Mutations in a nanobody directed at the ribonuclease 3 DRBM domain

The target, the double-stranded RNA-binding (DRBM) domain of Pseudomonas putida ribonuclease 3: DPKTRLQEFLQSRSCELPRYEVVDIQGEPHCRTFFVECEVVLLNNKSRGQGVSRRIAEQVAAASALIALGV

The starting nanobody: QLQLVESGGGLVQPGGSLRLSCEASGFIIGIYDTYWYRQAPGKQRELVAFISSGGNTYYADSVKGRFTISRDNAKNTVYLQMNSLRPEDTAIYYCVTIVVRDEKISVYWGKGTPVTVSS

The predicted pose of the binder on its target:
């Protein structure tokens, strides 16, 4: 689970937890795509994710953050 | 087994062009989101571009107007066309696919293809 892995990694470095924000929602109410940004203090740029739910979009954003961190 | 193999890197002069390829085996690349990341020595990996399963694209500000990401589903390949290359584009470029299946997220990446932009 990328969100859990990211949280555990940051805690192991005594860093604050990631901050997630929904920055856009597109599509009809029953067929939406959520766009999420993930802010990590160790990274210069926010990571991004998208998905059919906020939960999925956050997981993808966390996975992108892990990629950027090299974890 | 699921694999991503990058190719197309090399040495090029400033102002030149390269086309990177990312070929998938073991899955259909077009049903997932595909990302190009790069990492210069001593720097963090940074997102360069991505193409979604629906064909939506994103580019980092540092490469907008110079790089184009595309997908050829018949060849199961994603490309990164890099034009007007600069020394600061020197990095190892990685192809990454994030697979979402039954709310489980898996990340697959290649070993990278080095790009050097130098006189």
């Amino acid at each position: 689970d990328p969100k859990t892995r990211l949280q555990e990694f940051l805690q192991s470095r005594s860093c604050e937890l990631p901050r997630y924000e929904v920055v856009d929602i597109q599509g009809e109410p029953h067929c939406r795509t959520f766009f999420v940004e993930c802010e990590v203090v160790l990274l210069n740029n926010k990571s991004r994710g998208q998905g059919v739910s906020r939960r999925i979009a956050e997981q993808v954003a966390a996975a992108s953050a892990l990629i950027a961190l090299g974890v | 087994q699921l694999q991503l193999v990058e190719s197309g890197g090399g040495l090029v002069q400033p102002g030149g062009s390269l086309r990177l390829s990312c070929e998938a085996s073991g899955f259909i690349i077009g049903i997932y989101d595909t990302y190009w990341y790069r990492q210069a020595p001593g720097k963090q990996r940074e997102l360069v571009a991505f193409i979604s399963s629906g064909g939506n694209t994103y580019y980092a500000d540092s490469v907008k107007g110079r790089f184009t990401i595309s997908r050829d589903n018949a060849k199961n390949t994603v490309y990164l066309q890099m034009n007007s290359l600069r020394p600061e584009d020197t990095a190892i470029y990685y192809c990454v696919t994030i697979v979402v299946r039954d709310e489980k997220i898996s990340v697959y990446w290649g070993k990278g293809t080095p790009v050097t932009v130098s006189s």

Residues are numbered sequentially along each chain, not by an antibody scheme, and belong to the binder unless marked as the target's. All structures and outcomes were computed, and none was tested experimentally.

The site spanned helices and neighbouring strands of the target. CDR3 and framework residues Y37, R45 and W109 covered a largely hydrophobic helical surface that included target I56, V60, A63 and I67. On the strand side, D33 in CDR1 met target Q50, and Y58 in CDR2 met target R48. Each mutant was made from the best design so far, called the template.

(1) The V96W mutant, modelled in complex with the target, was seemingly a weaker binder. V96, at the base of CDR3, had only grazed target I67, and with tryptophan the binder could not be placed reliably. The large indole probably lacked room there. The template was kept.

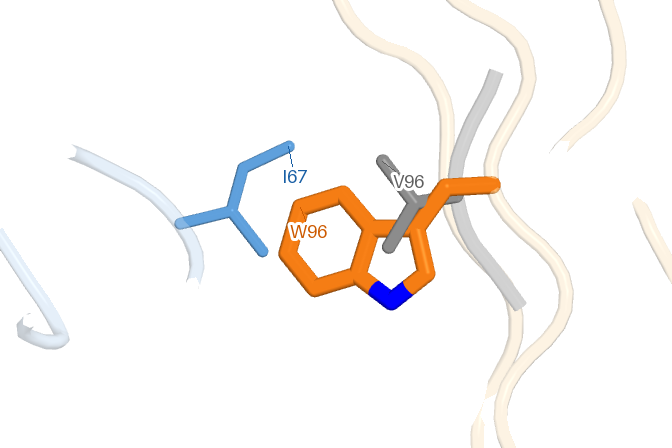
V96W beside target I67, with the old side chain in gray, the new one in orange and target residues in blue. Only one of the repeated predictions is pictured each time, with dashes for its possible hydrogen bonds; a bond that most other predictions lack is treated as absent in the text.

(2) By the model's reckoning, the Y58W, I98F, V107I mutant was about as good a binder as the template. W58 still lay against target R48, and F98 in CDR3 still covered target V60, A63 and I67, while residue 107 shifted from target I67 to A63. Elsewhere, Y37 gained a hydrogen bond to target S64, D33 packed against target Q50, and E103 lost its packing on target I56. The larger hydrophobic residues seemed tolerated as a group but were not carried forward.

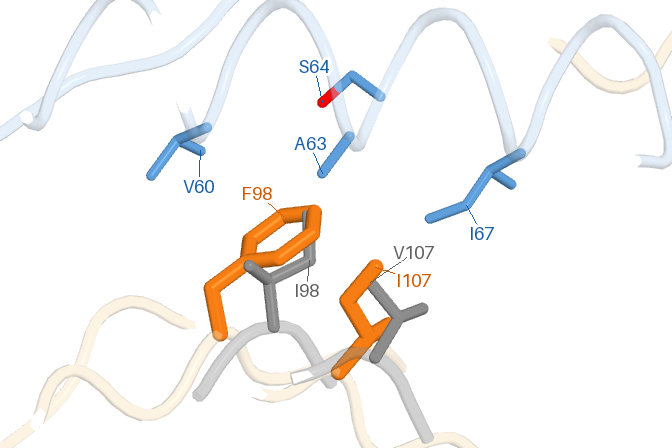
I98F and V107I with target V60, A63, S64 and I67.

(3) Y35Q, when placed in the template, seemed inconsequential for predicted binding. The CDR1 tyrosine had brushed target V60 and S64, and glutamine brushed only the latter. The ring apparently contributed little in this template, which stayed unchanged.

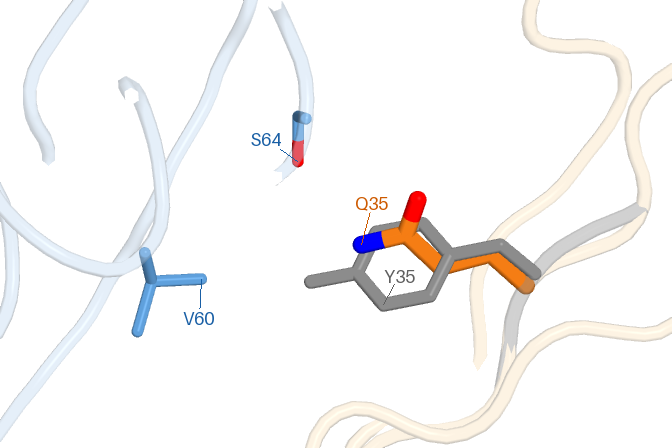
Y35Q with target V60 and S64.

(4) When Y58D was introduced, computed binding held steady. Packing against target R48 gave way to a salt bridge with the same arginine. The charge pair may only have repaid the lost ring contact and the cost of desolvating a carboxylate. The mutation was not adopted.

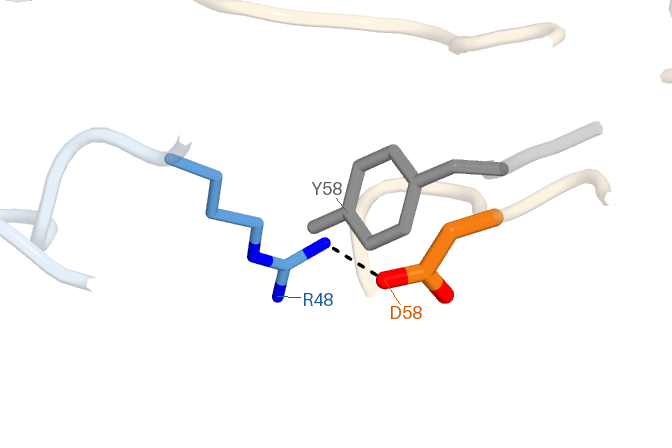
Y58D with target R48.

(5) The F50Q, V100Y, I105A mutant was predicted to bind less avidly than the template. F50 in CDR2 had only skimmed target Q50, whereas in CDR3, V100 had rested on target I56, and I105 on target P2, Q59 and V60. The mutant gave no dependable binding arrangement and was dropped. A poorer fit to the helices was a plausible cause, but no single mutation could be blamed.

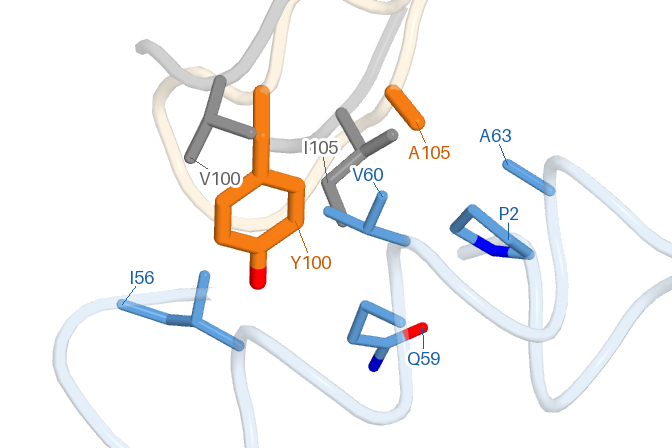
I105A and V100Y with target P2, I56, Q59, V60 and A63.

(6) Following I98R, the binder was expected to hold the target less tightly. I98 had sat on the nonpolar patch of target V60, A63 and I67, and with arginine the binder's position became uncertain. Since phenylalanine had been tolerated in mutant 2, burying a charge was a likelier problem than size alone. I98 was retained.

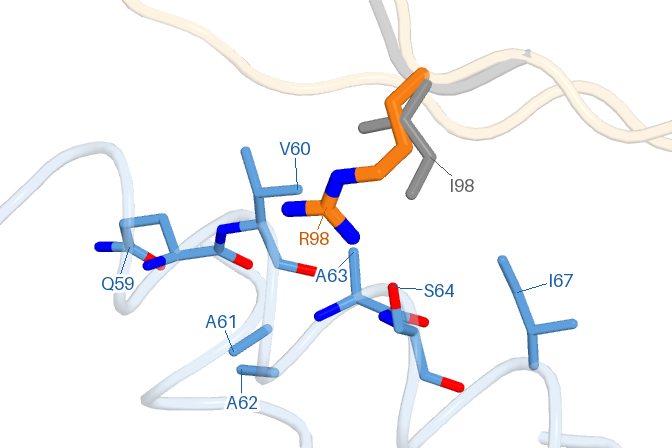
The I98R mutant laid onto the earlier design's pose, with target residues Q59 to S64 and I67.

(7) Modelled with the target, the D33T mutant was seemingly no different as a binder. Aspartate had hydrogen-bonded to target Q50, whereas threonine made no lasting contact. That bond therefore appeared to be worth little, perhaps because water could serve as well. The template stood.

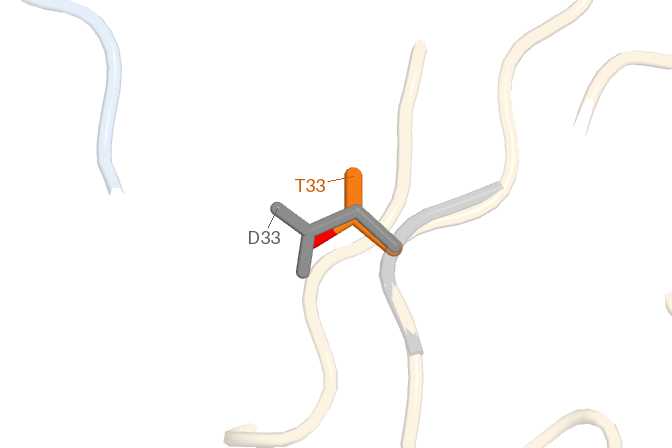
D33T, with the old binder laid onto the new pose and no target residue near enough to draw.

(8) The model rated the S52Q mutant about level with the template. S52 in CDR2 had no persistent contact, and the longer glutamine only just reached target T33 and Q50. So marginal an approach presumably buried little surface, and serine was kept.

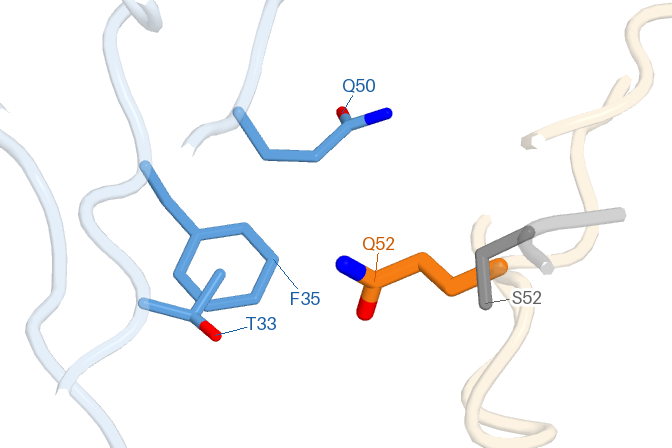
S52Q with target T33, F35 and Q50.

(9) D33M, placed in the template, appeared highly favorable to predicted binding. Methionine packed against target Q50 in place of the aspartate's hydrogen bond. New hydrogen bonds joined Y35 to the backbone of target R48, Y37 to target S64, and the S53 backbone to target Q50, although I98 lost its packing on target I67. Removing the charge with threonine had not helped, so the long, flexible nonpolar chain probably seated the binder better against the strand. This mutant became the template.

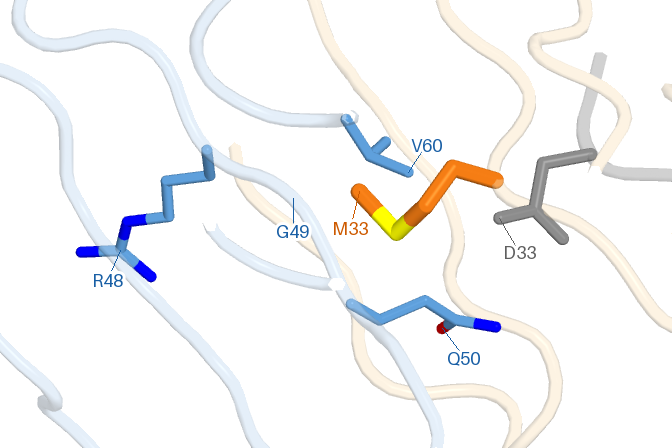
D33M with target R48, G49, Q50 and V60.

(10) When I31A was introduced, modelled binding stayed about the same. Isoleucine and alanine alike made only glancing contact with target Q50, suggesting that this CDR1 side chain carried little of the interface. I31 was kept.

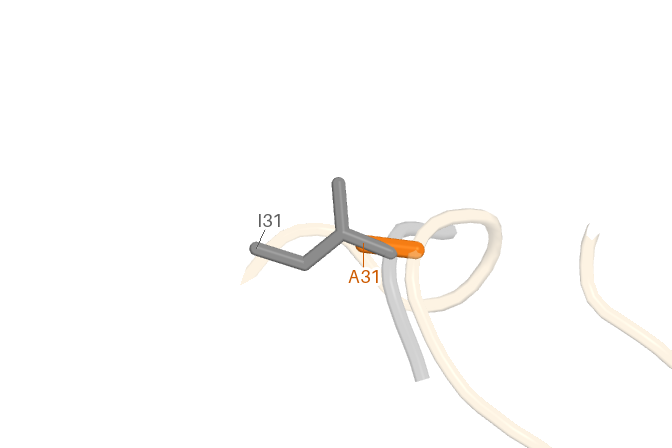
I31A, with no target residue near enough to draw.

(11) The G54V, N56S, I105V mutant was predicted to bind more avidly than the template. In CDR2, V54 packed against target F35 where glycine had made no stable contact. S56 still grazed target F35 but lost asparagine's light contacts with target D24 and Q26. In CDR3, V105 kept target P2 and Q59 and gave up V60. Covering the aromatic ring was a plausible source of the gain, though G54V was not tested alone. All three mutations were carried forward.

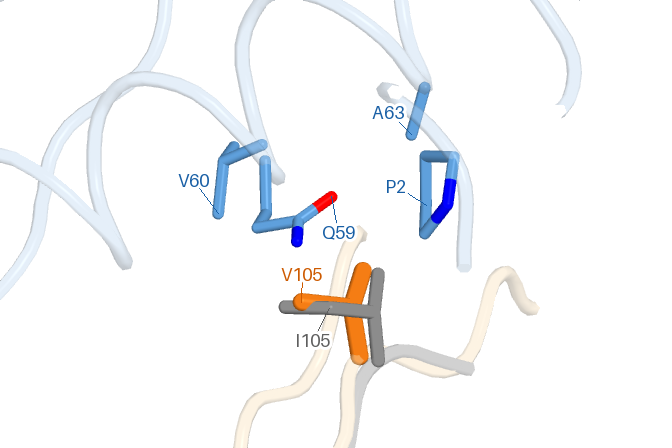
I105V with target P2, Q59, V60 and A63.

(12) Following M33I, V54G and V105L, the nanobody was expected to bind less tightly. M33 had by now spanned target R48, G49 and Q50, and the branched isoleucine missed G49. G54 lost the packing on target F35 and merely brushed target Q26, while L105 exchanged target P2 for V60. Thinner coverage of the strands may have explained the decline, but the effects could not be separated. The template was kept.

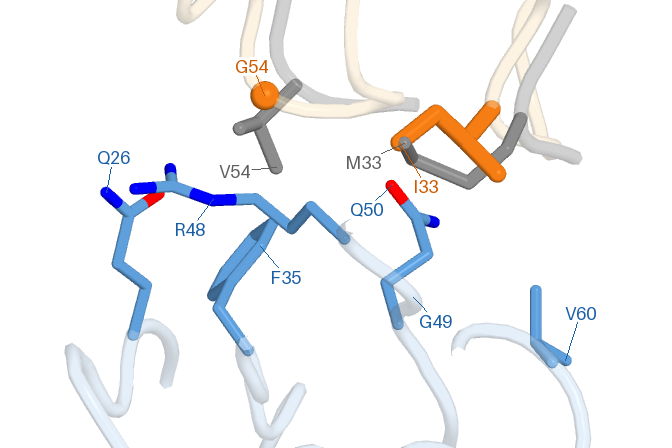
M33I and V54G with target Q26, F35, R48, G49, Q50 and V60.

(13) The Y58G mutant, modelled in the complex, was seemingly a stronger binder. In this template Y58 only grazed target N45, and glycine made no regular contact. Elsewhere, the I31 backbone gained a hydrogen bond to target Q50, and M33 reached target V60. The local contacts did not explain the gain, although removing a little-used side chain may have let the binder settle closer. The mutant became the template.

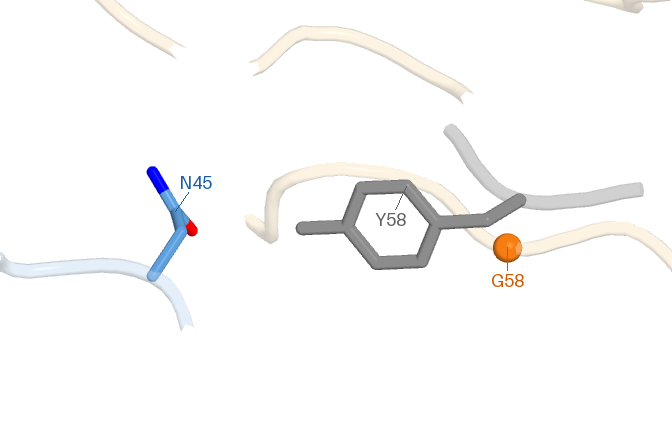
Y58G with target N45.

(14) By the model's estimate, the S56N mutant bound about as well as the template. Restoring asparagine traded a faint contact with target F35 for faint ones with target D24 and Q26. This suggested that N56S had contributed little to mutant 11. S56 remained.

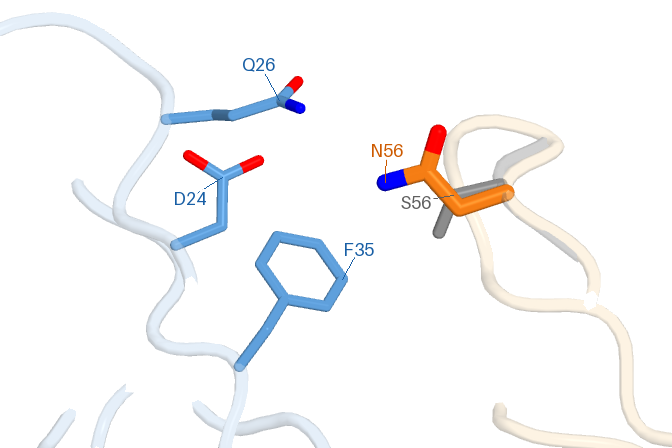
S56N with target D24, Q26 and F35.

(15) S52V appeared unfavorable to computed binding. Both residues packed against target F35, but the mutant lost the I31 backbone bond to target Q50 and the M33 contact with target V60. Glutamine had been tolerated in an earlier template, so branching near the backbone, or a fit that had since tightened, may have been responsible. Serine was retained.

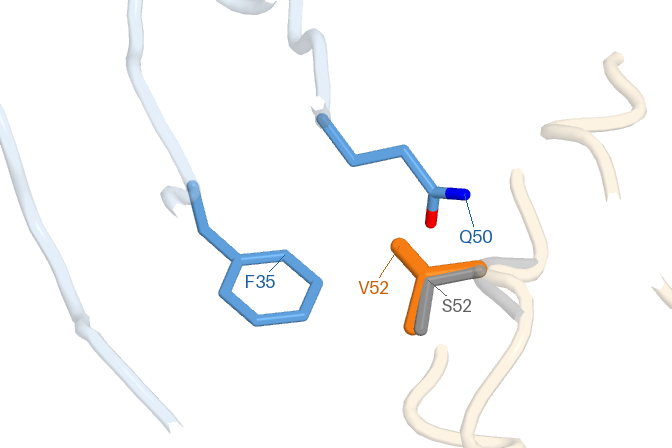
S52V with target F35 and Q50.

(16) When I31L was introduced, predicted binding held steady. Leucine preserved the hydrogen bond to target Q50, which came from the binder's backbone and so probably depended little on the side chain. The template was unchanged.

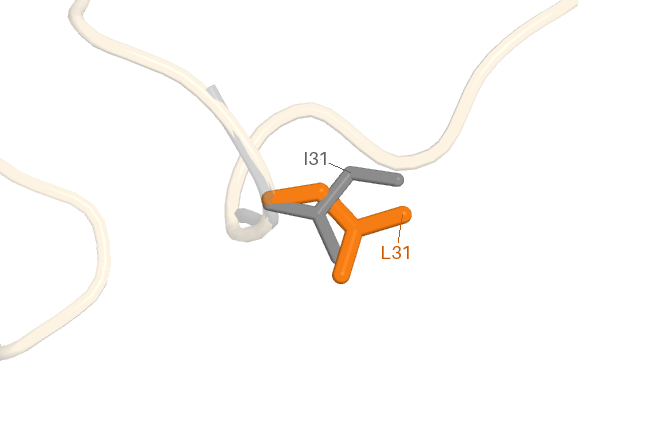
I31L, with no target residue close enough to show.

The best design carried D33M, G54V, N56S, Y58G and I105V. It was predicted to bind far better than the starting nanobody, through a confidently modelled interface.

Its sequence: QLQLVESGGGLVQPGGSLRLSCEASGFIIGIYMTYWYRQAPGKQRELVAFISSVGSTGYADSVKGRFTISRDNAKNTVYLQMNSLRPEDTAIYYCVTIVVRDEKVSVYWGKGTPVTVSS

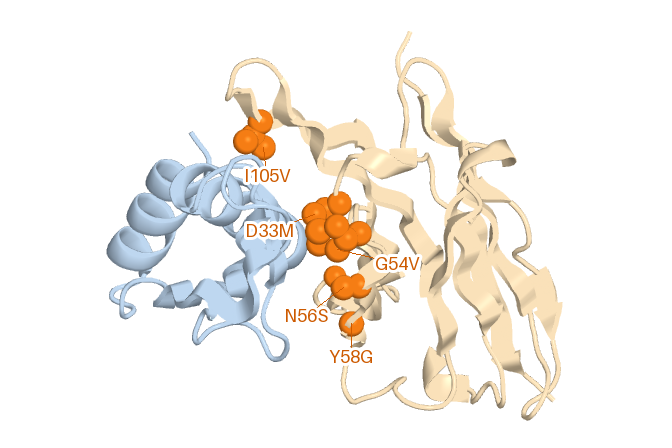
The final complex, with the target in pale blue, the binder in pale orange and the side chains that differ from the start as orange spheres.

On the target's helices, the predictions favored nonpolar side chains: I98 on target V60, A63 and S64, V100 on target I56, V105 on target P2, and V107 and W109 on target I67. Y37 and R45 added hydrogen bonds there, though neither was varied. On the strands, they favored a long, flexible hydrophobic residue at 33, where methionine gave the clearest gain and came to lie across target R48 to Q50. Hydrogen bonds from I31, Y35 and S53 accompanied it, and a small S52 and a nonpolar V54 met target F35. Glycine was preferred to tyrosine at 58 in the later template, while the side chains tried at 31 and 56 mattered little. The predictions argued against great bulk at 96, a positive charge at 98 and β-branching at 52, and against the combined mutations that stripped hydrophobic packing from either surface.